The target was HicB from Pasteurellaceae, the antitoxin of a bacterial toxin–antitoxin pair. Its site combined strands and loops with a helical face bearing both hydrophobic and acidic side chains. The binder was a nanobody.

Target sequence: MRYYPAVIHDHEKGGYWATFADEEKLTGVTQGEDLTELDEMLEDLLICNVKDYFDEDKYFPDPTEPKVGERLVAMSSQLEAKVLLNNERVKQGLTKKALGELAGLSAVEIGRILNPRYGSKIDAIEKVLIALGKPLKLSLG

Starting nanobody: QVQLQESGGGLVQAGGSLRLSCAASGSTISNKILTWYRQAPGKQREWVATMDFYGDTAYASSVEGRFTLSRDNAKNTVYLQMNSLKPEDTAVYYCNLYAGRSQYWGQGTQVTVSS

Predicted structure:
């Protein structure tokens, strides 16, 4: 599980609005009436950024170092595995289609694995990573 | 399909005014977050102003007091009124719409402020 820092601001009329700390690379603004809703909206906005990077064949940025007062936005372990997969694909200069061919997957199957909102099995993600020569190493924090 | 189109950019003398428009199609702008960014050549993209779900506004310190957001729900358009323009406001201005589950970008409109 990976965490992206966000800057939150109190709204004068109650509630909060927020941006990611890495404003250059992670875009958008969201809001919530309380911190629980803000976290949900920030997690959704993070997924929107992941999708944009995947669709543009770009390397999704690593988190910045957290600063005092920044709120940490969770990226699930499944989504992190997809980010690692995409970033290795991009580093090797492969399109989504070329990666599917390399891994022996249909266009539908690779499209699902590289869809940050689609639930993929860990074995499916690892199969593609093995085709890239980069099998997963898992550890507990 | 959601599309955003910026307009209203151009060349203006320092101290002058421009009004930028961001017109949306394929999605309404009500209950969504619309944000203006700008990027000058060789510089990082910077946040300028945001209109939130409820129509409340927030501004970067560099533009506060000079720039004003408004919207026209019937035209599905957000406006950025830019007054007292300075050469450092020269940039391509982009609008961004966060509609939940997706965000969208316009193509940008050039603003050039001459001294």
């Amino acid at each position: 599980m990976r965490y992206y820092p966000a800057v939150i601001h109190d709204h004068e009329k109650g509630g909060y609005w927020a941006t990611f700390a890495d404003e250059e690379k992670l875009t958008g603004v969201t809001q919530g009436e309380d911190l629980t809703e803000l976290d949900e909206m920030l997690e959704d906005l993070l997924i929107c950024n992941v999708k944009d990077y995947f669709d543009e064949d770009k390397y999704f940025p690593d988190p910045t170092e957290p600063k005092v007062g920044e709120r940490l936005v969770a990226m699930s372990s499944q989504l992190e595995a997809k980010v690692l997969l995409n970033n290795e694909r991009v580093k090797q200069g492969l399109t989504k289609k070329a990666l599917g061919e390399l891994a022996g997957l249909s266009a539908v199957e690779i499209g699902r694995i590289l869809n940050p909102r689609y639930g993929s099995k860990i074995d499916a993600i690892e199969k593609v990573l093995i085709a890239l020569g980069k099998p997963l190493k898992l550890s507990l924090g | 399909q959601v599309q955003l189109q910026e307009s209203g950019g151009g060349l203006v003398q320092a101290g002058g005014s421009l009004r930028l428009s961001c017109a949306a199609s394929g999605s309404t702008i009500s209950n969504k977050i619309l944000t203006w960014y700008r990027q000058a050549p060789g510089k990082q993209r910077e946040w300028v102003a945001t209109m939130d779900f409820y129509g409340d506004t927030a501004y970067a310190s560099s533009v506060e007091g000079r720039f004003t957001l408004s919207r026209d729900n019937a035209k599905n358009t957000v406006y950025l009124q830019m007054n007292s323009l300075k050469p450092e406001d020269t940039a391509v201005y982009y609008c961004n719409l966060y509609a939940g589950r997706s965000q969208y970008w316009g193509q940008g409109t050039q603003v050039t402020v001459s001294s």

All structures were predicted, and all changes in binding were computed from them rather than measured. Numbering runs sequentially along each chain, not by an antibody scheme, and residues belong to the nanobody unless marked as the target's.

At the start, I33 in CDR1 lay across target V29, T30 and Q31. CDR2 met target H11, K13 and Q31, Y98 in CDR3 rested against the helical face, and framework residues added contacts around target T27 and G28.

The first mutant, F53→I/G100→R, improved predicted binding and became the running best. In CDR2, I53 kept the backbone hydrogen bond to target Q31 but no longer reached target M41. R100 in CDR3 only grazed target M41 and D44, so the contacts left the gain unexplained.

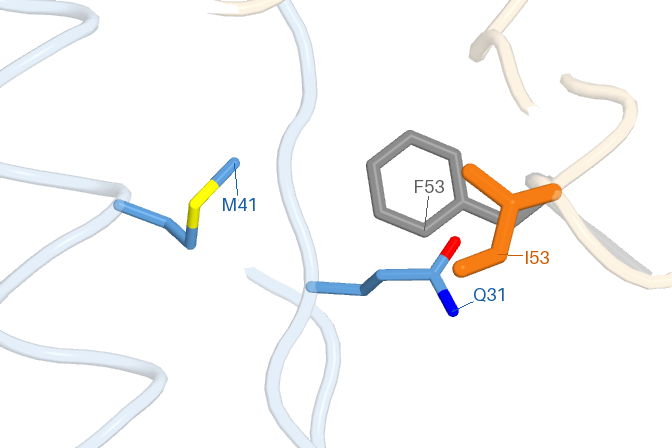
F53→I beside target Q31 and M41, with the old side chain gray, the new one orange and target residues blue. These views use one predicted model apiece and draw its polar contacts as dashes; only those that persist from model to model count as bonds in the text.

I53→S/Y54→W left the modelled complex about as stable as before, and the running best stood. Serine exchanged packing on target Q31 for an added hydrogen bond, while position 54 exchanged a hydrogen bond to target E33 for packing on target H11. These trades may have cancelled out.

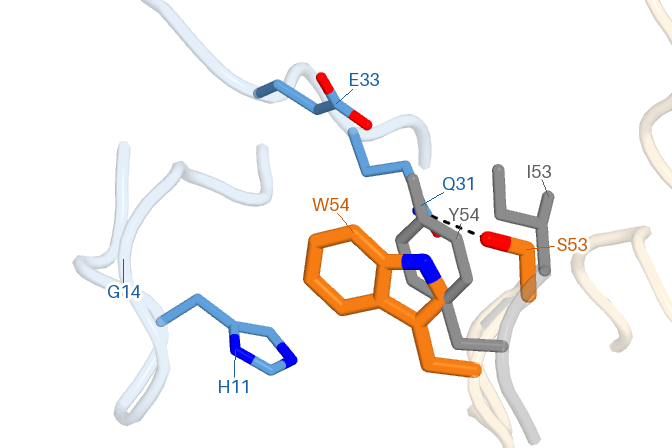
Y54→W and I53→S near target H11, Q31 and E33.

Mutant Q103→M was predicted to enhance affinity and was carried forward. This CDR3 glutamine had hydrogen-bonded to target T27 and D52, whereas methionine lay against target L45, C48 and N49. As the mutation came alone, the gain was its own, probably because a flexible, nonpolar chain suited this partly hydrophobic stretch of helix.

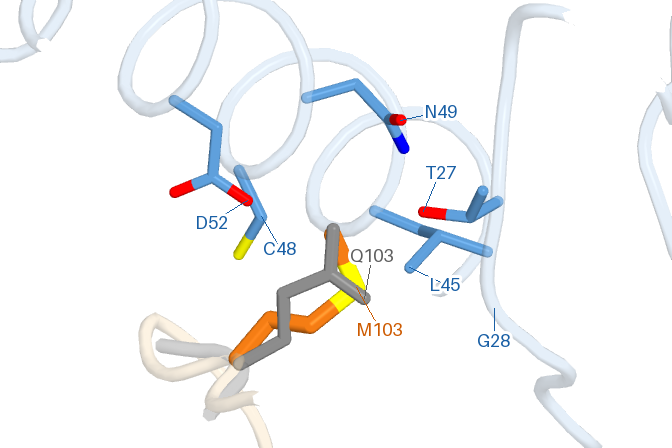
Q103→M among target T27, L45, C48, N49 and D52.

When I53→N/R100→K/R101→Y/M103→Y was introduced, predicted binding became far looser. N53 added a hydrogen bond to target Q31, and K100 formed a salt bridge with target E40. Y103 still covered target L45 and C48, but Y98 lost contact with the latter. The rigid new ring may have crowded Y98, although no single mutation could be blamed.

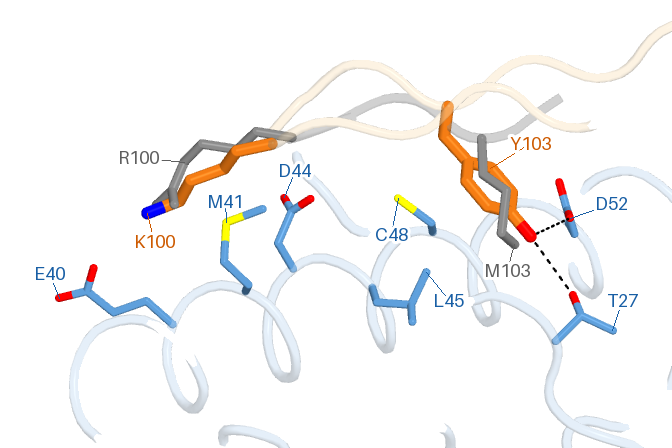
M103→Y and R100→K near target E40, M41, L45 and C48.

Owing to T50→D/Y98→V/R101→S/S102→G, the modelled complex weakened greatly. The nanobody could not be placed reliably, so its new contacts were unknown. Plausible causes were the removal of the Y98 ring, which had spanned target T30, M41, L45 and C48, and a new charge where T50 had touched the nonpolar target V29.

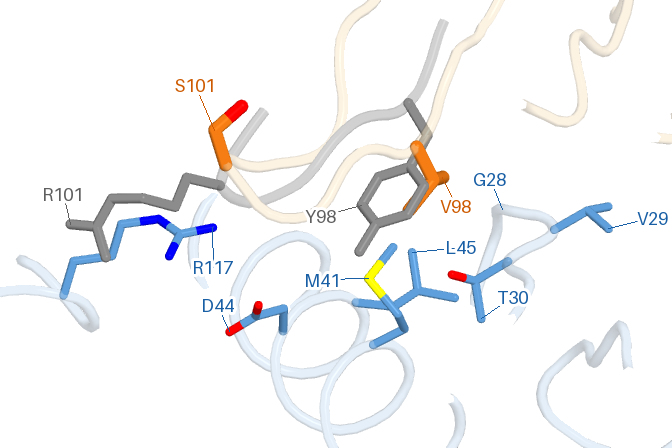
Y98→V and R101→S, with target T30, M41, D44, L45 and R117.

The bottom line on D56→G/R100→K/S102→K was much poorer predicted binding. Glycine removed the salt bridge from D56 in CDR2 to target K13 and made no lasting contact. The lysines seemed to offer nothing in return: K100 lay on target M41 as arginine had, and K102 merely brushed target C48.

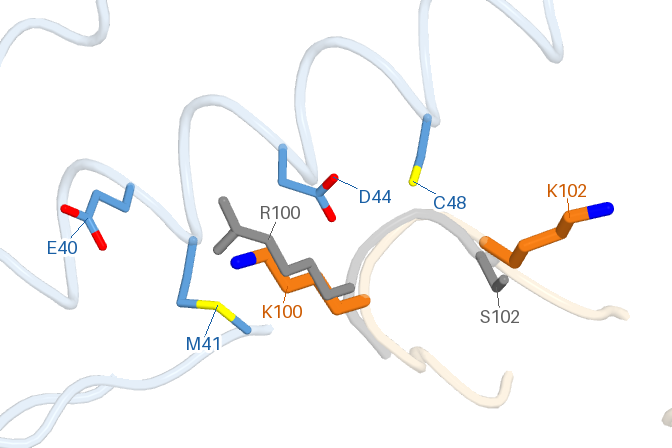
R100→K and S102→K near target E40, M41, D44 and C48.

The outcome of D56→Y/A99→G/R100→P was essentially unchanged computed stability, and the mutant was not kept. Y56 gave up the salt bridge but leaned on target H11 and K13, suggesting that ring packing could stand in for the charge pair. Proline preserved the contact with target M41.

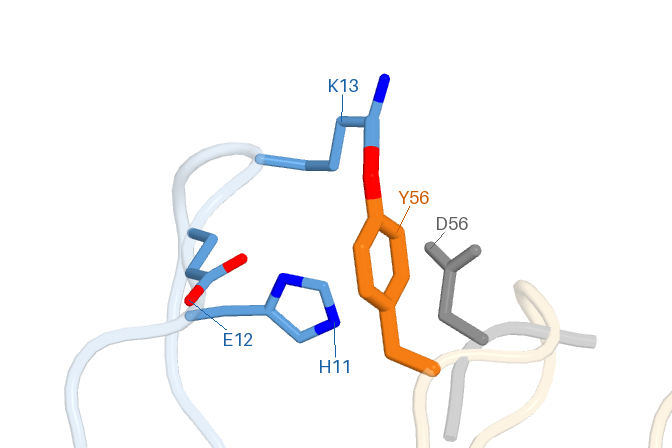
D56→Y beside target H11, E12 and K13.

Mutant Y54→D/D56→Y/R101→G/S102→G was computed to be affinity-enhancing and became the running best. Position 54 left target E33 and took over the salt bridge to target K13, while Y56 covered target H11, E12 and K13. G101 kept the backbone hydrogen bond to target D44 without holding a positive charge near target R117. Either the CDR2 arrangement or the relief of repulsion could have helped.

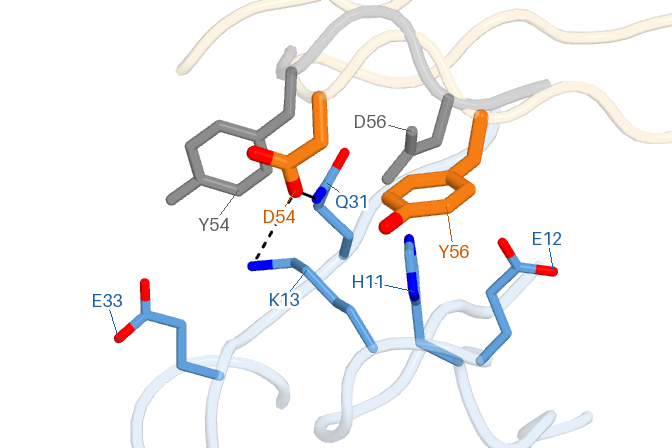
D56→Y and Y54→D near target H11, E12, K13 and E33.

Introducing Y98→S/R100→K gave looser predicted binding. Tyrosine had combined broad packing with hydrogen bonds to target D44 and the backbone of target M41, whereas serine bonded only to the backbone of target V29. Lysine also lacked the salt bridge that R100 now made with target E40, so both losses may have counted.

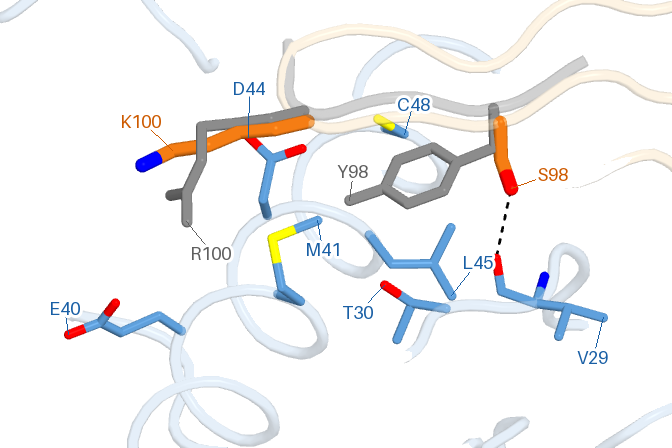
Y98→S and R100→K near target V29, E40, M41 and D44.

With I33→P/Y56→F/R100→Y, the predicted complex weakened. Proline held on to target V29 but lost target T30 and Q31. F56 moved off target E12 and K13 toward target W17, and Y100 gave up the salt bridge to target E40. Thinner coverage of the strand was one of several possible costs.

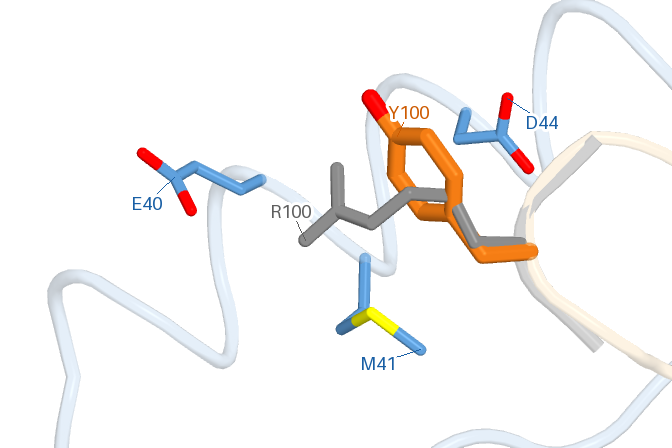
R100→Y beside target E40, M41 and D44.

For I33→A/Y56→F/A99→T, the result was much poorer computed binding. Alanine scarcely reached target V29, F56 lost target H11 and K13 while gaining target W17, and T99 stayed at the margin. A side chain as short as alanine probably could not fill the space that I33 had occupied.

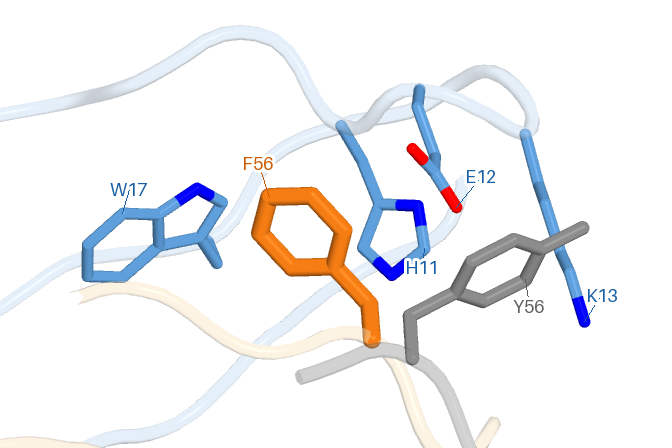
Y56→F among target H11, E12, K13 and W17.

T35→M/D52→S/D54→W/Y56→H strongly destabilized the modelled complex. S52 lost the hydrogen bond to target H11, and W54 lost the salt bridge to target K13. New packing of M35 on target G28 and V29, and a hydrogen bond from H56 to target H11, apparently did not make up for the missing aspartates.

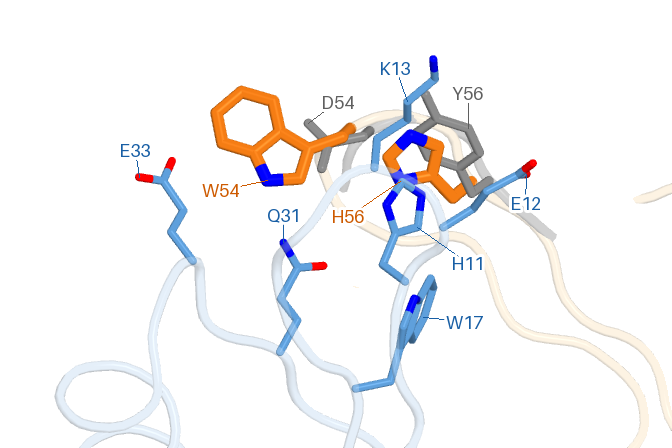
D54→W and Y56→H near target H11, K13, W17 and Q31.

Mutant I33→Y/T35→K/D52→G/R100→L was predicted to lower affinity sharply. The nanobody shifted on the target, with K35 pairing with target E23, while framework Y37 and Q44 lost their hydrogen bonds to target G28 and E24. G52 no longer held target H11. The larger CDR1 side chains may not have fitted the original orientation.

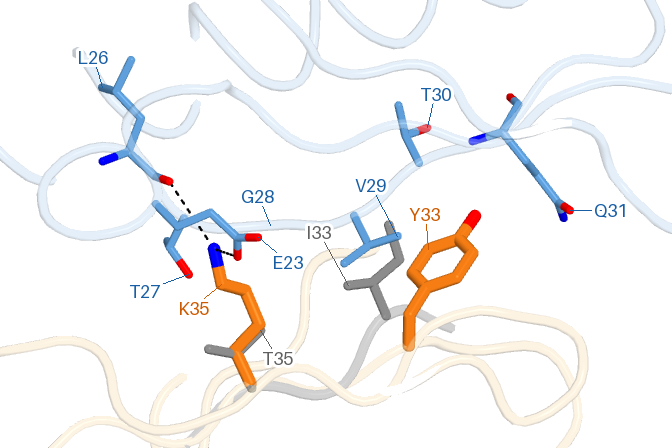
I33→Y and T35→K near target E23, T27, V29 and Q31, with the old binder laid onto the new pose.

When I33→Y/D54→I/R100→K was introduced, modelled binding became far looser. Y33 kept the packing of isoleucine and even hydrogen-bonded to target Q31, but I53 lost its backbone bond to that residue, perhaps displaced by the ring. The salt bridges to target K13 and E40 disappeared too.

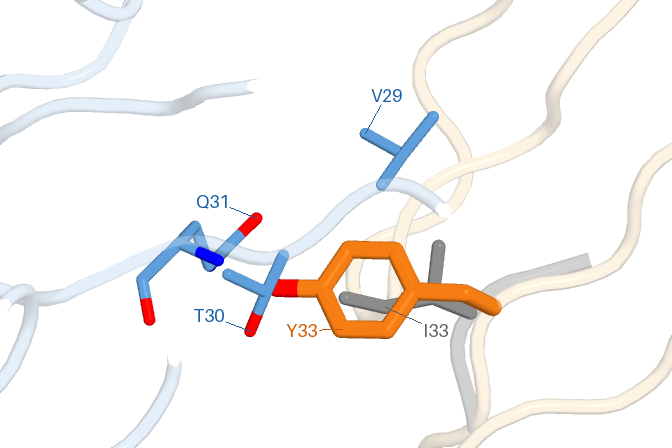
I33→Y beside target V29, T30 and Q31.

Owing to L34→M/A58→Y/A99→R, the predicted complex strengthened, and this mutant became the running best. A58 in CDR2 had hardly reached target W17, whereas tyrosine rested against it and hydrogen-bonded to target H11. M34 made no stable target contact and R99 only skimmed target D44, so Y58 was the likeliest contributor, though it was never tested alone.

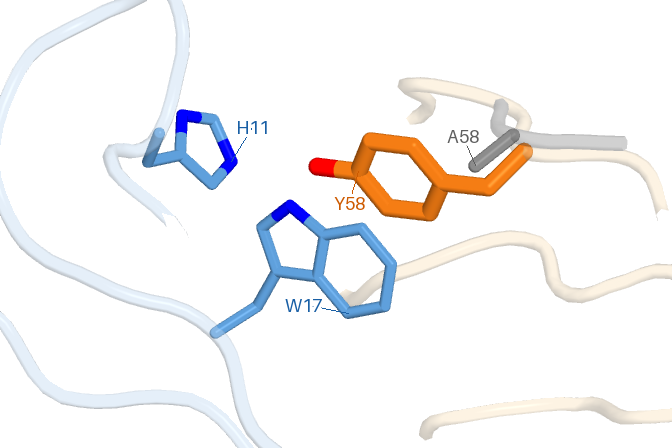
A58→Y beside target H11 and W17.

The bottom line on Y56→D/G101→R/G102→S/M103→Q, all returns to starting residues, was much poorer predicted binding. D56 paired with target K13, and Q103 bonded to target T27 and D52. However, the Y56 ring was gone, R101 again sat near the like-charged target R117, and framework W105 lost its hydrogen bond to target D52. These costs seemingly outweighed the restored polar contacts.

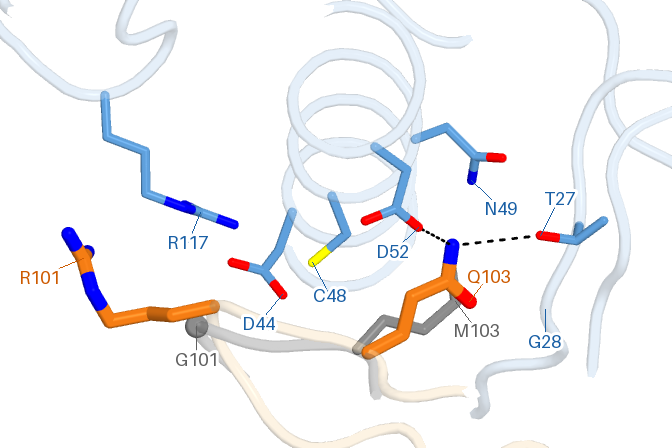
M103→Q and G101→R near target T27, D44, C48, D52 and R117.

D54→K/Y58→E/Y98→N destabilized the computed complex. K54 switched its salt bridge from target K13 to target E33, and E58 kept target W17 but lost the hydrogen bond to target H11. N98, like serine before it, bonded to the backbone of target V29 and left the helical face, probably a substantial part of the cost.

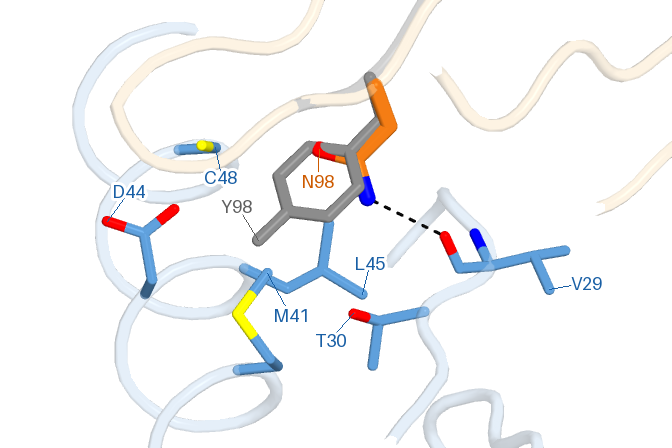
Y98→N near target V29, M41, D44, L45 and C48.

The best design overall was the one completed by L34→M/A58→Y/A99→R, and it was predicted to bind far better than the start. It also carried F53→I/Y54→D/D56→Y/G100→R/R101→G/S102→G/Q103→M.

Final nanobody: QVQLQESGGGLVQAGGSLRLSCAASGSTISNKIMTWYRQAPGKQREWVATMDIDGYTYYASSVEGRFTLSRDNAKNTVYLQMNSLKPEDTAVYYCNLYRRGGMYWGQGTQVTVSS

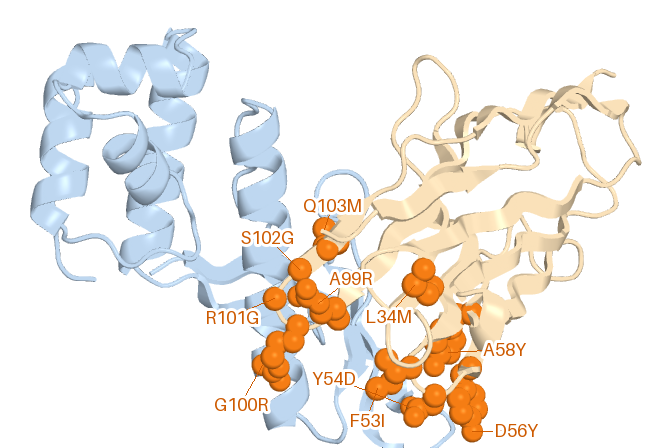
The whole final complex, with the target pale blue, the binder pale orange and side chains that differ from the start as orange spheres.

Taken together, the predictions favored a medium-sized hydrophobic residue, I33, over target V29 to Q31, and a tyrosine at 98 that both packed and hydrogen-bonded on the helical face. Beside it they favored flexible, nonpolar M103, the only preference established by a lone mutation. In CDR2 they favored aspartates at 52 and 54 for target H11 and K13, an intact backbone bond from 53 to target Q31, and tyrosines at 56 and 58 over target H11 to K13 and W17. In CDR3, R100 complemented target E40, while glycine sufficed at 101, where the backbone made the bond.

The predictions went against mutants that shrank Y98, replaced I33 with something smaller or bulkier, enlarged T35, removed the nanobody's D52 or put lysine at 100, although other mutations always accompanied these. They also suggested keeping positive charge away from target R117, and weighing each new hydrogen bond against the contacts it displaced.